# Editing a nanobody against a Streptomyces acyl carrier protein

The target, an acyl carrier protein from Streptomyces: MNGITEEVTEFLTAALRRPIGPDDDYFALGLADSLFALELVTFVEERFSFTVEVEDLDLDSFRTATRITEFVLRKTGSGRLTETHDQGA

The starting nanobody: EVKLVESGGGLVQPGGSLRLSCAASGFTSGDWFSGWYRQTPGKQRDLVADIANDGSTIYGDSVKGRFTISRDNTKNTVYLQMNSLKPEDTAVYYCARLARGSGRLTLYWGQGTQVTVSS

Here is the predicted structure of the unmutated complex.
């Protein structure tokens, strides 16, 4: 599991107070509303040090931890300092 | 100045219908979510309905099948059609809009409109 994905799933699990796997669509499950969406974007912006722009606000990018990871990698230019370095440690 | 104005609340008999409106003004960009929350005395605000900018909808469990959220982007207005109303739907209904203001993504709230379903 990607280190970003692991961090995002841990955030989702804590914030939603139930286990959330990497590909669980917590919006489709009715677990996430505007209040949660704000909390989620705030977490992503602060943890990964970038601004989510208006053009980036679509539900598909935030539906799962895997999708958020893909989004983060695109916005940070993959290879920025937030990348998990060694999976075999 | 950003503003959300709710209308359409009131007193209705059980089984009746109401339509709430939330007109938005002063926003310079679109929203990600717009929706409705409700609050009864002594409780937290509960989700009623949310609609995302792609048209996806989310409903609170207690209102599924009875309430419908919709939006008219040309009027910057979000609607809540409430059918088959029950006494437990009695609450203050708040419009909410999740949008980027002058800086950060922010959740904006209206002042609320009372809905009372007579028992």

The target site is largely helical. It offers hydrophobic side chains, including Phe27, Leu35, Leu38, Val54, Leu57, Leu59 and Phe62, alongside polar ones such as Asp33, Ser34 and Arg63. Both chains are numbered sequentially, without an antibody numbering scheme.

All structures and binding changes here are computed, not measured. Each round edits the reference, the best design so far, beginning with the starting nanobody.

## Round 1: D50T

Problem: Would D50T make a stronger or a weaker candidate?

Solution: Much weaker, by prediction. In CDR2, Asp50 hydrogen-bonds to the backbone and side chain of target Ser34. With threonine, the binder cannot be placed reliably, perhaps because those bonds need a carboxylate.

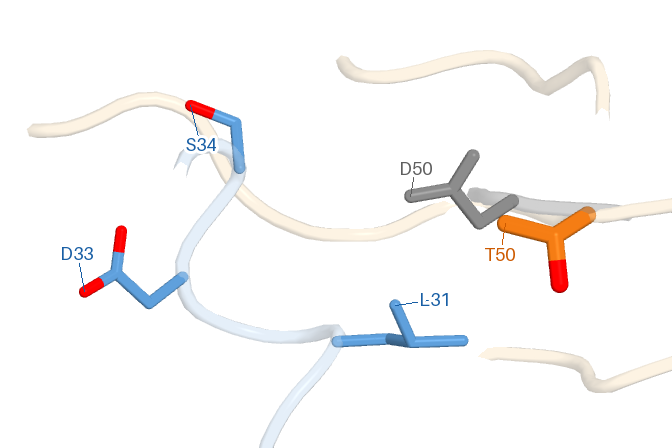
D50T near target Asp33 and Ser34, with the old side chain gray, the new one orange and target residues blue. Each close-up shows one of several predicted models, with close polar atoms joined by dashes; the text counts only contacts that most of the models share.

## Round 2: N53R

Problem: Would you keep N53R or drop it?

Solution: Either way, predicted binding hardly shifts. Arginine retains this CDR2 position's hydrogen bond to the backbone of target Leu57 and adds packing there, to no evident benefit. The reference stands.

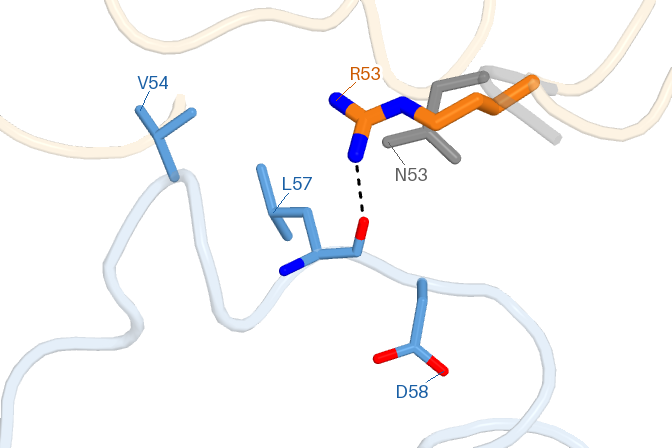
N53R beside target Val54, Leu57 and Asp58.

## Round 3: R100F

Problem: Would the R100F variant bind more weakly than the reference, or more strongly?

Solution: More strongly, the model predicts. In CDR3, Arg100 hydrogen-bonds to the backbone of target Val52 and touches Val54. Phenylalanine trades that bond for packing across target Val52, Glu53, Val54 and Leu57, while binder Trp109 gains contact with target Leu35. An uncharged residue may suit this largely hydrophobic patch better. R100F is carried forward.

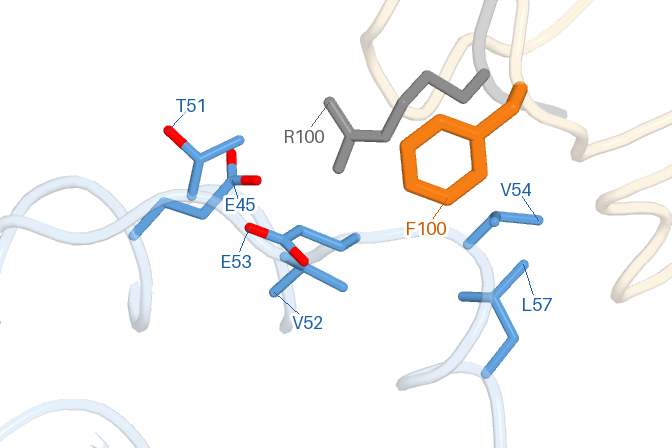
R100F among target Val52, Glu53, Val54 and Leu57.

## Round 4: A52S

Problem: Is A52S favourable or unfavourable for binding?

Solution: Neither; it is predicted to be neutral. Both side chains merely graze target Leu59 from CDR2, and binder Phe33 loses a contact with target Asp33 at no apparent cost. Alanine stays.

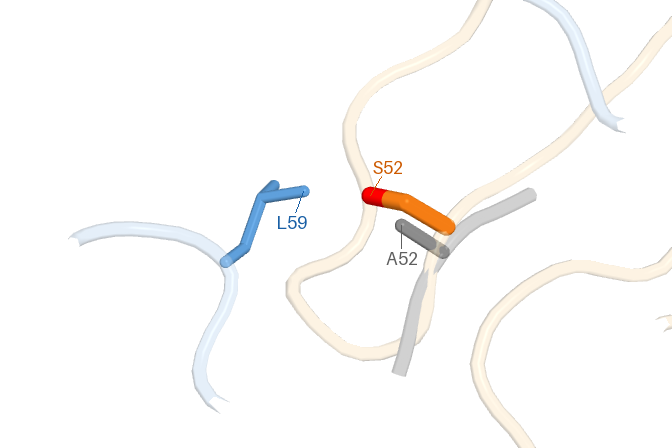
A52S next to target Leu59.

## Round 5: F33T

Problem: What is the effect of F33T on binding?

Solution: Strongly negative, as modelled. In CDR1, Phe33 rests against target Phe27, Asp33, Ser34, Ala37 and Leu59. The threonine variant yields no dependable complex, plausibly because a small polar group cannot cover that surface.

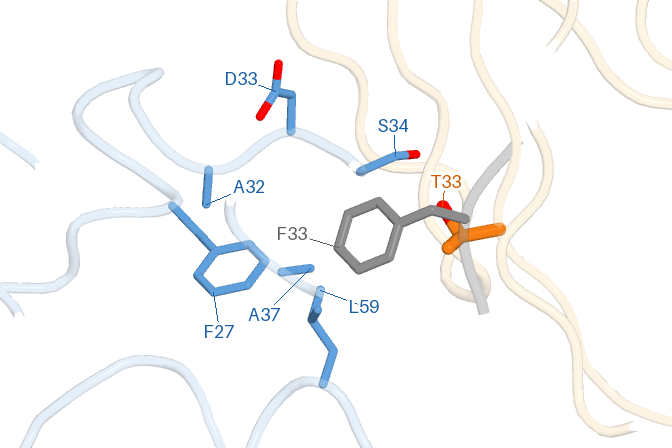
F33T overlaid on the reference pose, near target Phe27, Ser34, Ala37 and Leu59.

## Round 6: F33N+D50R

Problem: Suppose F33N+D50R were introduced. What would happen?

Solution: Binding is expected to weaken greatly. The binder gives up both the ring and the carboxylate that meet target Ser34, and its placement becomes uncertain. The two effects cannot be separated.

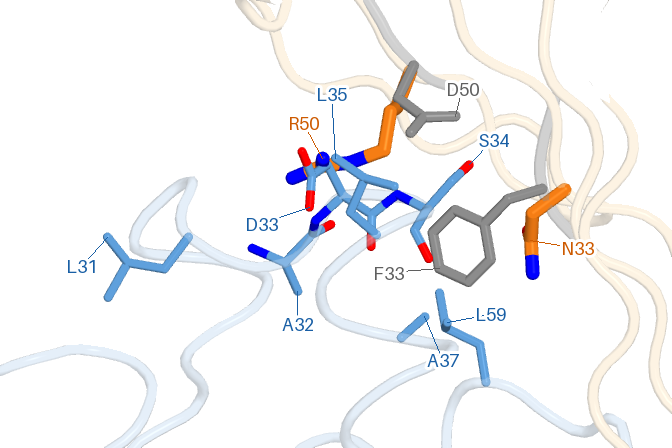
F33N+D50R overlaid on the reference pose, near target Asp33, Ser34 and Leu59.

## Round 7: I58M

Problem: Would I58M give a stronger or a weaker candidate?

Solution: Neither; the two seem equivalent in the model. CDR2's Ile58 touches target Gly30, and methionine also reaches Ala32 in the same loop. The extra contact appears to add little, and isoleucine stays.

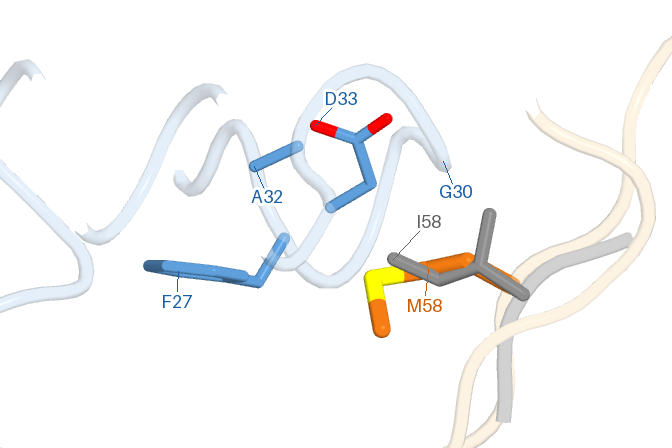
I58M beside target Gly30 and Ala32.

## Round 8: S29R

Problem: Is S29R an edit to keep or to drop?

Solution: It makes little difference to predicted binding. Serine and arginine alike only brush target Val54, suggesting that this CDR1 position is peripheral. The reference is unchanged.

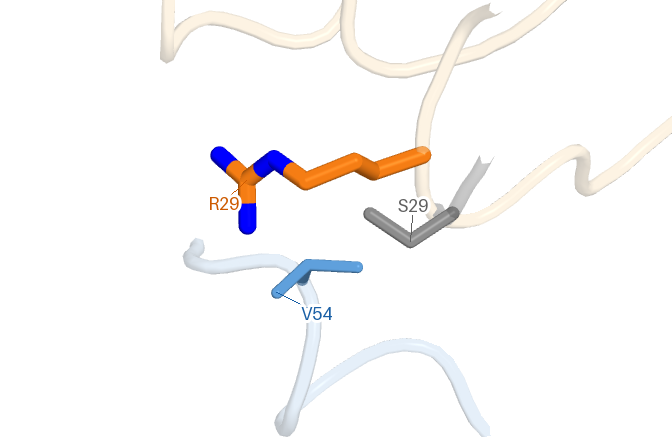
S29R near target Val54.

## Round 9: F100N

Problem: Would F100N bind more weakly or more strongly than the reference?

Solution: Probably neither; the predictions are roughly equal, and Phe100 stays. Asparagine exchanges the ring's broad packing for a hydrogen bond to the backbone of target Val52 and contact with Val54. Binder Tyr37 also gains packing against target Ser34. Asparagine's contacts match arginine's, so the gain in round 3 may owe more to removing arginine than to adding a ring.

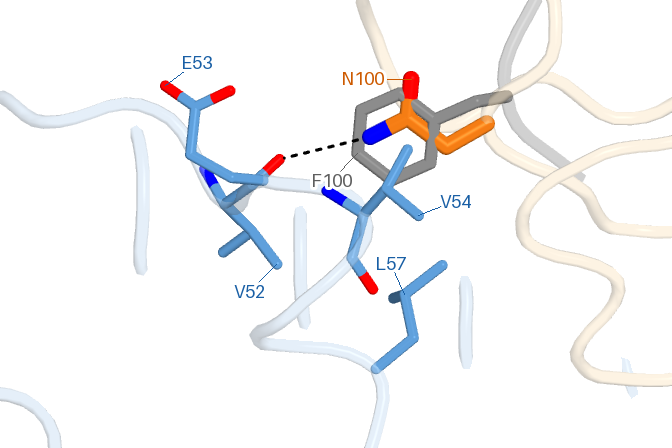
F100N beside target Val52, Val54 and Leu57.

## Round 10: D54S+I58Y

Problem: State whether D54S+I58Y is favourable or unfavourable.

Solution: Unfavourable, by prediction. CDR2's Asp54 touches target Leu59 and forms a salt bridge with target Arg63, whereas serine holds no lasting contact. Tyrosine loses isoleucine's contact with target Gly30 and only skims Phe27 and Leu59. The missing charge pair is a plausible cause, but either edit could be responsible.

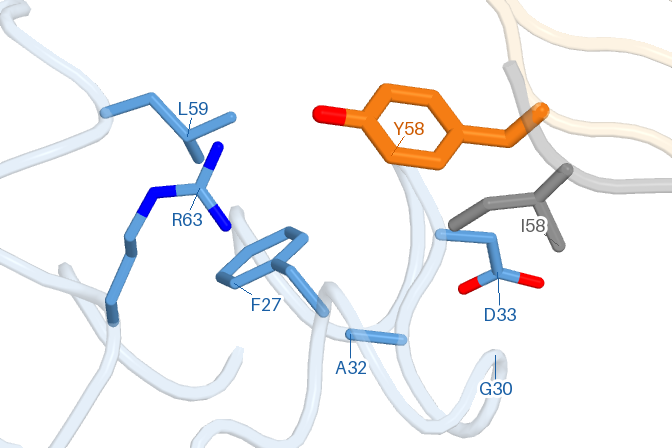
I58Y near target Phe27, Gly30 and Leu59.

## Round 11: N53Y

Problem: What is the effect of N53Y?

Solution: Neutral, as computed. In this reference, Asn53 scarcely reaches target Leu57 and Leu59. Tyrosine lies against target Asp58 and Leu59 and hydrogen-bonds to the latter's backbone, but binder Asp54 loses its own Leu59 contact. Gain and loss may cancel, and asparagine stays.

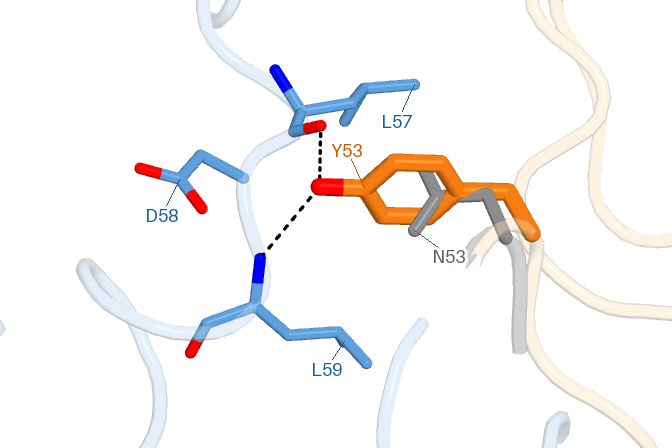
N53Y alongside target Leu57, Asp58 and Leu59.

## Round 12: F33I+D54E

Problem: Suppose the binder carried F33I+D54E. How would binding respond?

Solution: It is predicted to fall sharply. Glutamate preserves the contacts with target Leu59 and Arg63, but isoleucine keeps only target Phe27 and Ser34, losing Asp33, Ala37 and Leu59. Binder Leu107 and Trp109 also lose packing, though Tyr37 gains a hydrogen bond to target Ser34. The contacts suggest the missing ring matters, but neither edit is tested alone.

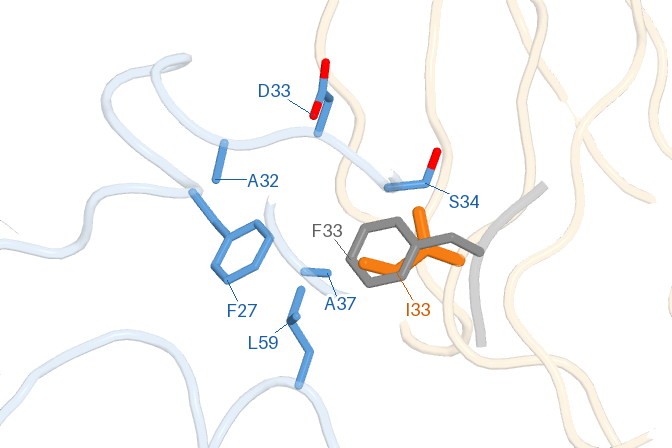
F33I among target Phe27, Ser34, Ala37 and Leu59.

## Round 13: F33Y+D50K

Problem: Would F33Y+D50K be a stronger or a weaker candidate?

Solution: Far weaker, the model suggests. No trustworthy binding arrangement emerges. Tyrosine adds a hydroxyl to a well-packed ring, and lysine removes the carboxylate that bonds to target Ser34. Either could hurt, however attractive a positive charge near target Asp33 might look.

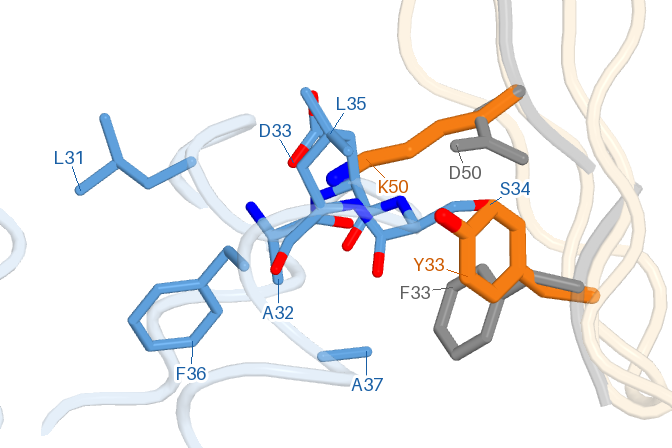
F33Y+D50K overlaid on the reference pose, near target Asp33, Ser34 and Ala37.

## Round 14: D50E

Problem: Would you keep D50E or drop it?

Solution: Drop it; predicted binding suffers. Glutamate retains the hydrogen bonds to target Ser34, but binder Tyr37 loses its bond to the backbone of target Leu35. Binder Phe33 loses target Asp33, and binder Leu105 replaces Leu107 against target Leu38. The longer side chain may nudge its neighbours out of place.

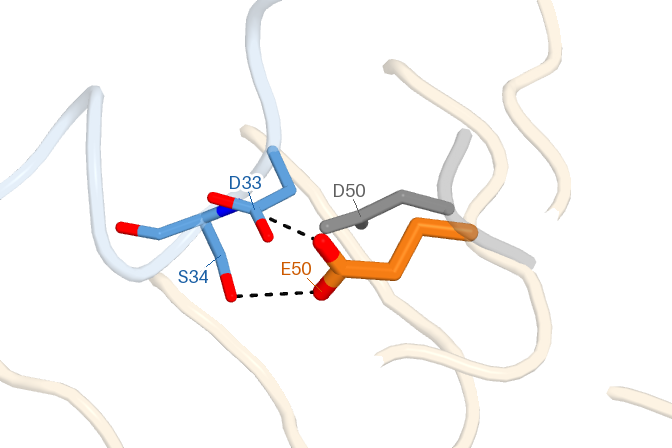
D50E beside target Asp33 and Ser34.

## Round 15: F33T+L105W

Problem: Would F33T+L105W bind more weakly than the reference, or more strongly?

Solution: Much more weakly, by prediction. CDR3's Leu105 contacts target Val41 and Leu57 in the reference, but the variant's placement is too uncertain to assign contacts. F33T alone already brings a large loss, so little can be learned about tryptophan.

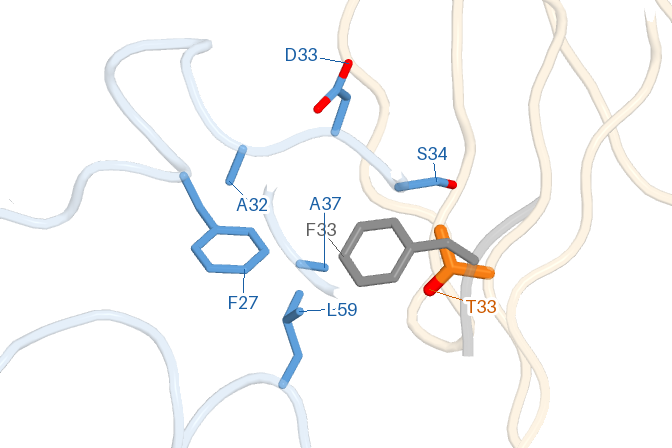
F33T overlaid on the reference pose, near target Phe27, Ala37 and Leu59.

## Round 16: W32F

Problem: Is W32F favourable or unfavourable?

Solution: Favourable, as modelled. CDR1's Trp32 meets target Ala37, Val41, Leu57, Leu59 and Phe62, and phenylalanine keeps Leu57, Leu59 and Phe62. The contacts do not explain the gain, though a smaller ring may settle more easily into this hydrophobic patch. W32F joins the reference.

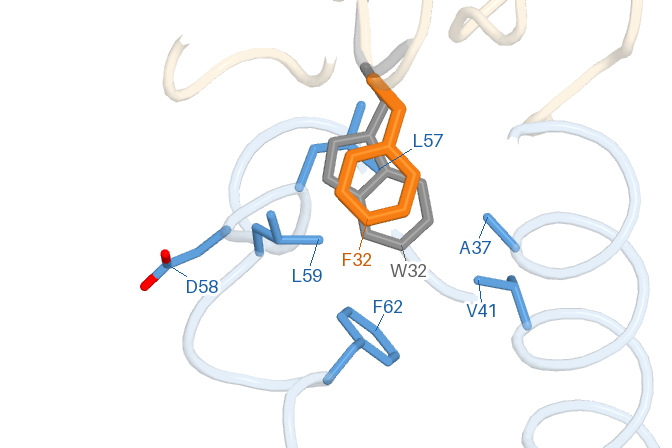
W32F among target Leu57, Leu59 and Phe62.

## Round 17: F100L+L107M

Problem: What is the effect of F100L+L107M?

Solution: Positive, the model predicts. In CDR3, Leu100 keeps target Glu53 and Val54 and adds Leu57, while Met107 exchanges target Leu38 for Ser34 and Leu35. Binder Tyr37 and Ser56 gain hydrogen bonds to target Ser34 and Arg63 respectively, and binder Phe32 reaches target Asp58. Some packing against target Gly30 and Asp33 is lost. Flexible hydrophobic side chains may fit better here, but the credit belongs to the pair, and both are kept.

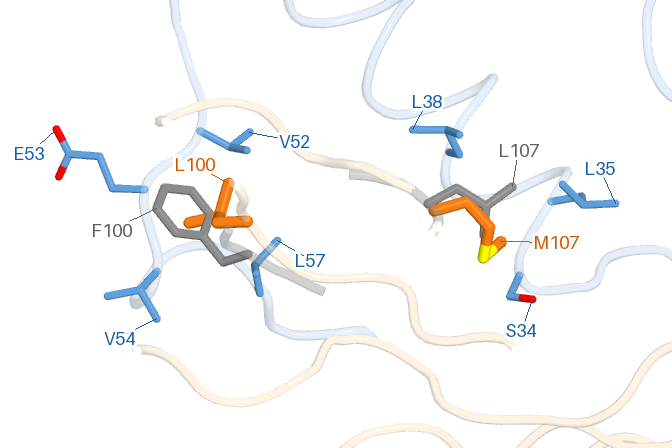
F100L+L107M near target Ser34, Leu35, Val54 and Leu57.

## The resulting design: W32F+R100L+L107M

The best design overall, predicted to bind far better than the start: EVKLVESGGGLVQPGGSLRLSCAASGFTSGDFFSGWYRQTPGKQRDLVADIANDGSTIYGDSVKGRFTISRDNTKNTVYLQMNSLKPEDTAVYYCARLALGSGRLTMYWGQGTQVTVSS

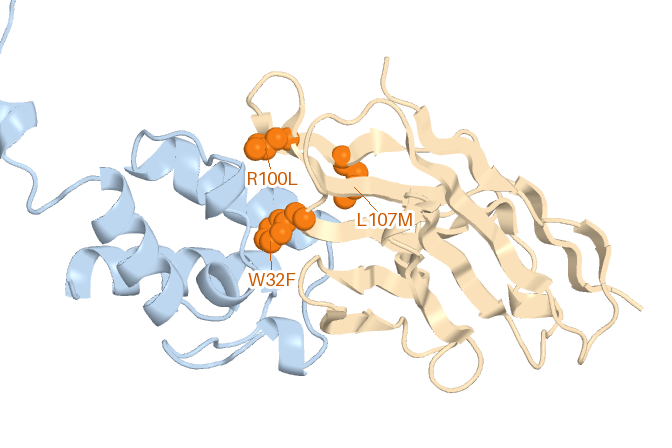
The final complex, with the target pale blue, the binder pale orange and side chains that differ from the start as orange spheres.

## What this target wants

The predictions favour a hydrogen-bonded centre surrounded by hydrophobic packing. Binder Asp50 and framework Tyr37 supply the bonds to target Asp33, Ser34 and Leu35. Aspartate is the best residue tried at position 50, despite the like charge on target Asp33. Nearby, binder Phe33 spans target Phe27, Ser34, Ala37 and Leu59.

Around that centre, the model prefers phenylalanine to tryptophan at binder position 32 and an uncharged residue at 100, best of all leucine paired with Met107. Binder Leu98, Leu105 and Trp109 cover more hydrophobic surface, and acidic Asp54 pairs with target Arg63. The single edits tried at binder positions 29, 52, 53 and 58 change little, even when they add contacts.

The predictions argue against lengthening or removing the acidic side chain at binder position 50, against the D54S+I58Y pair, and against replacing Phe33, since every variant lacking it fares far worse.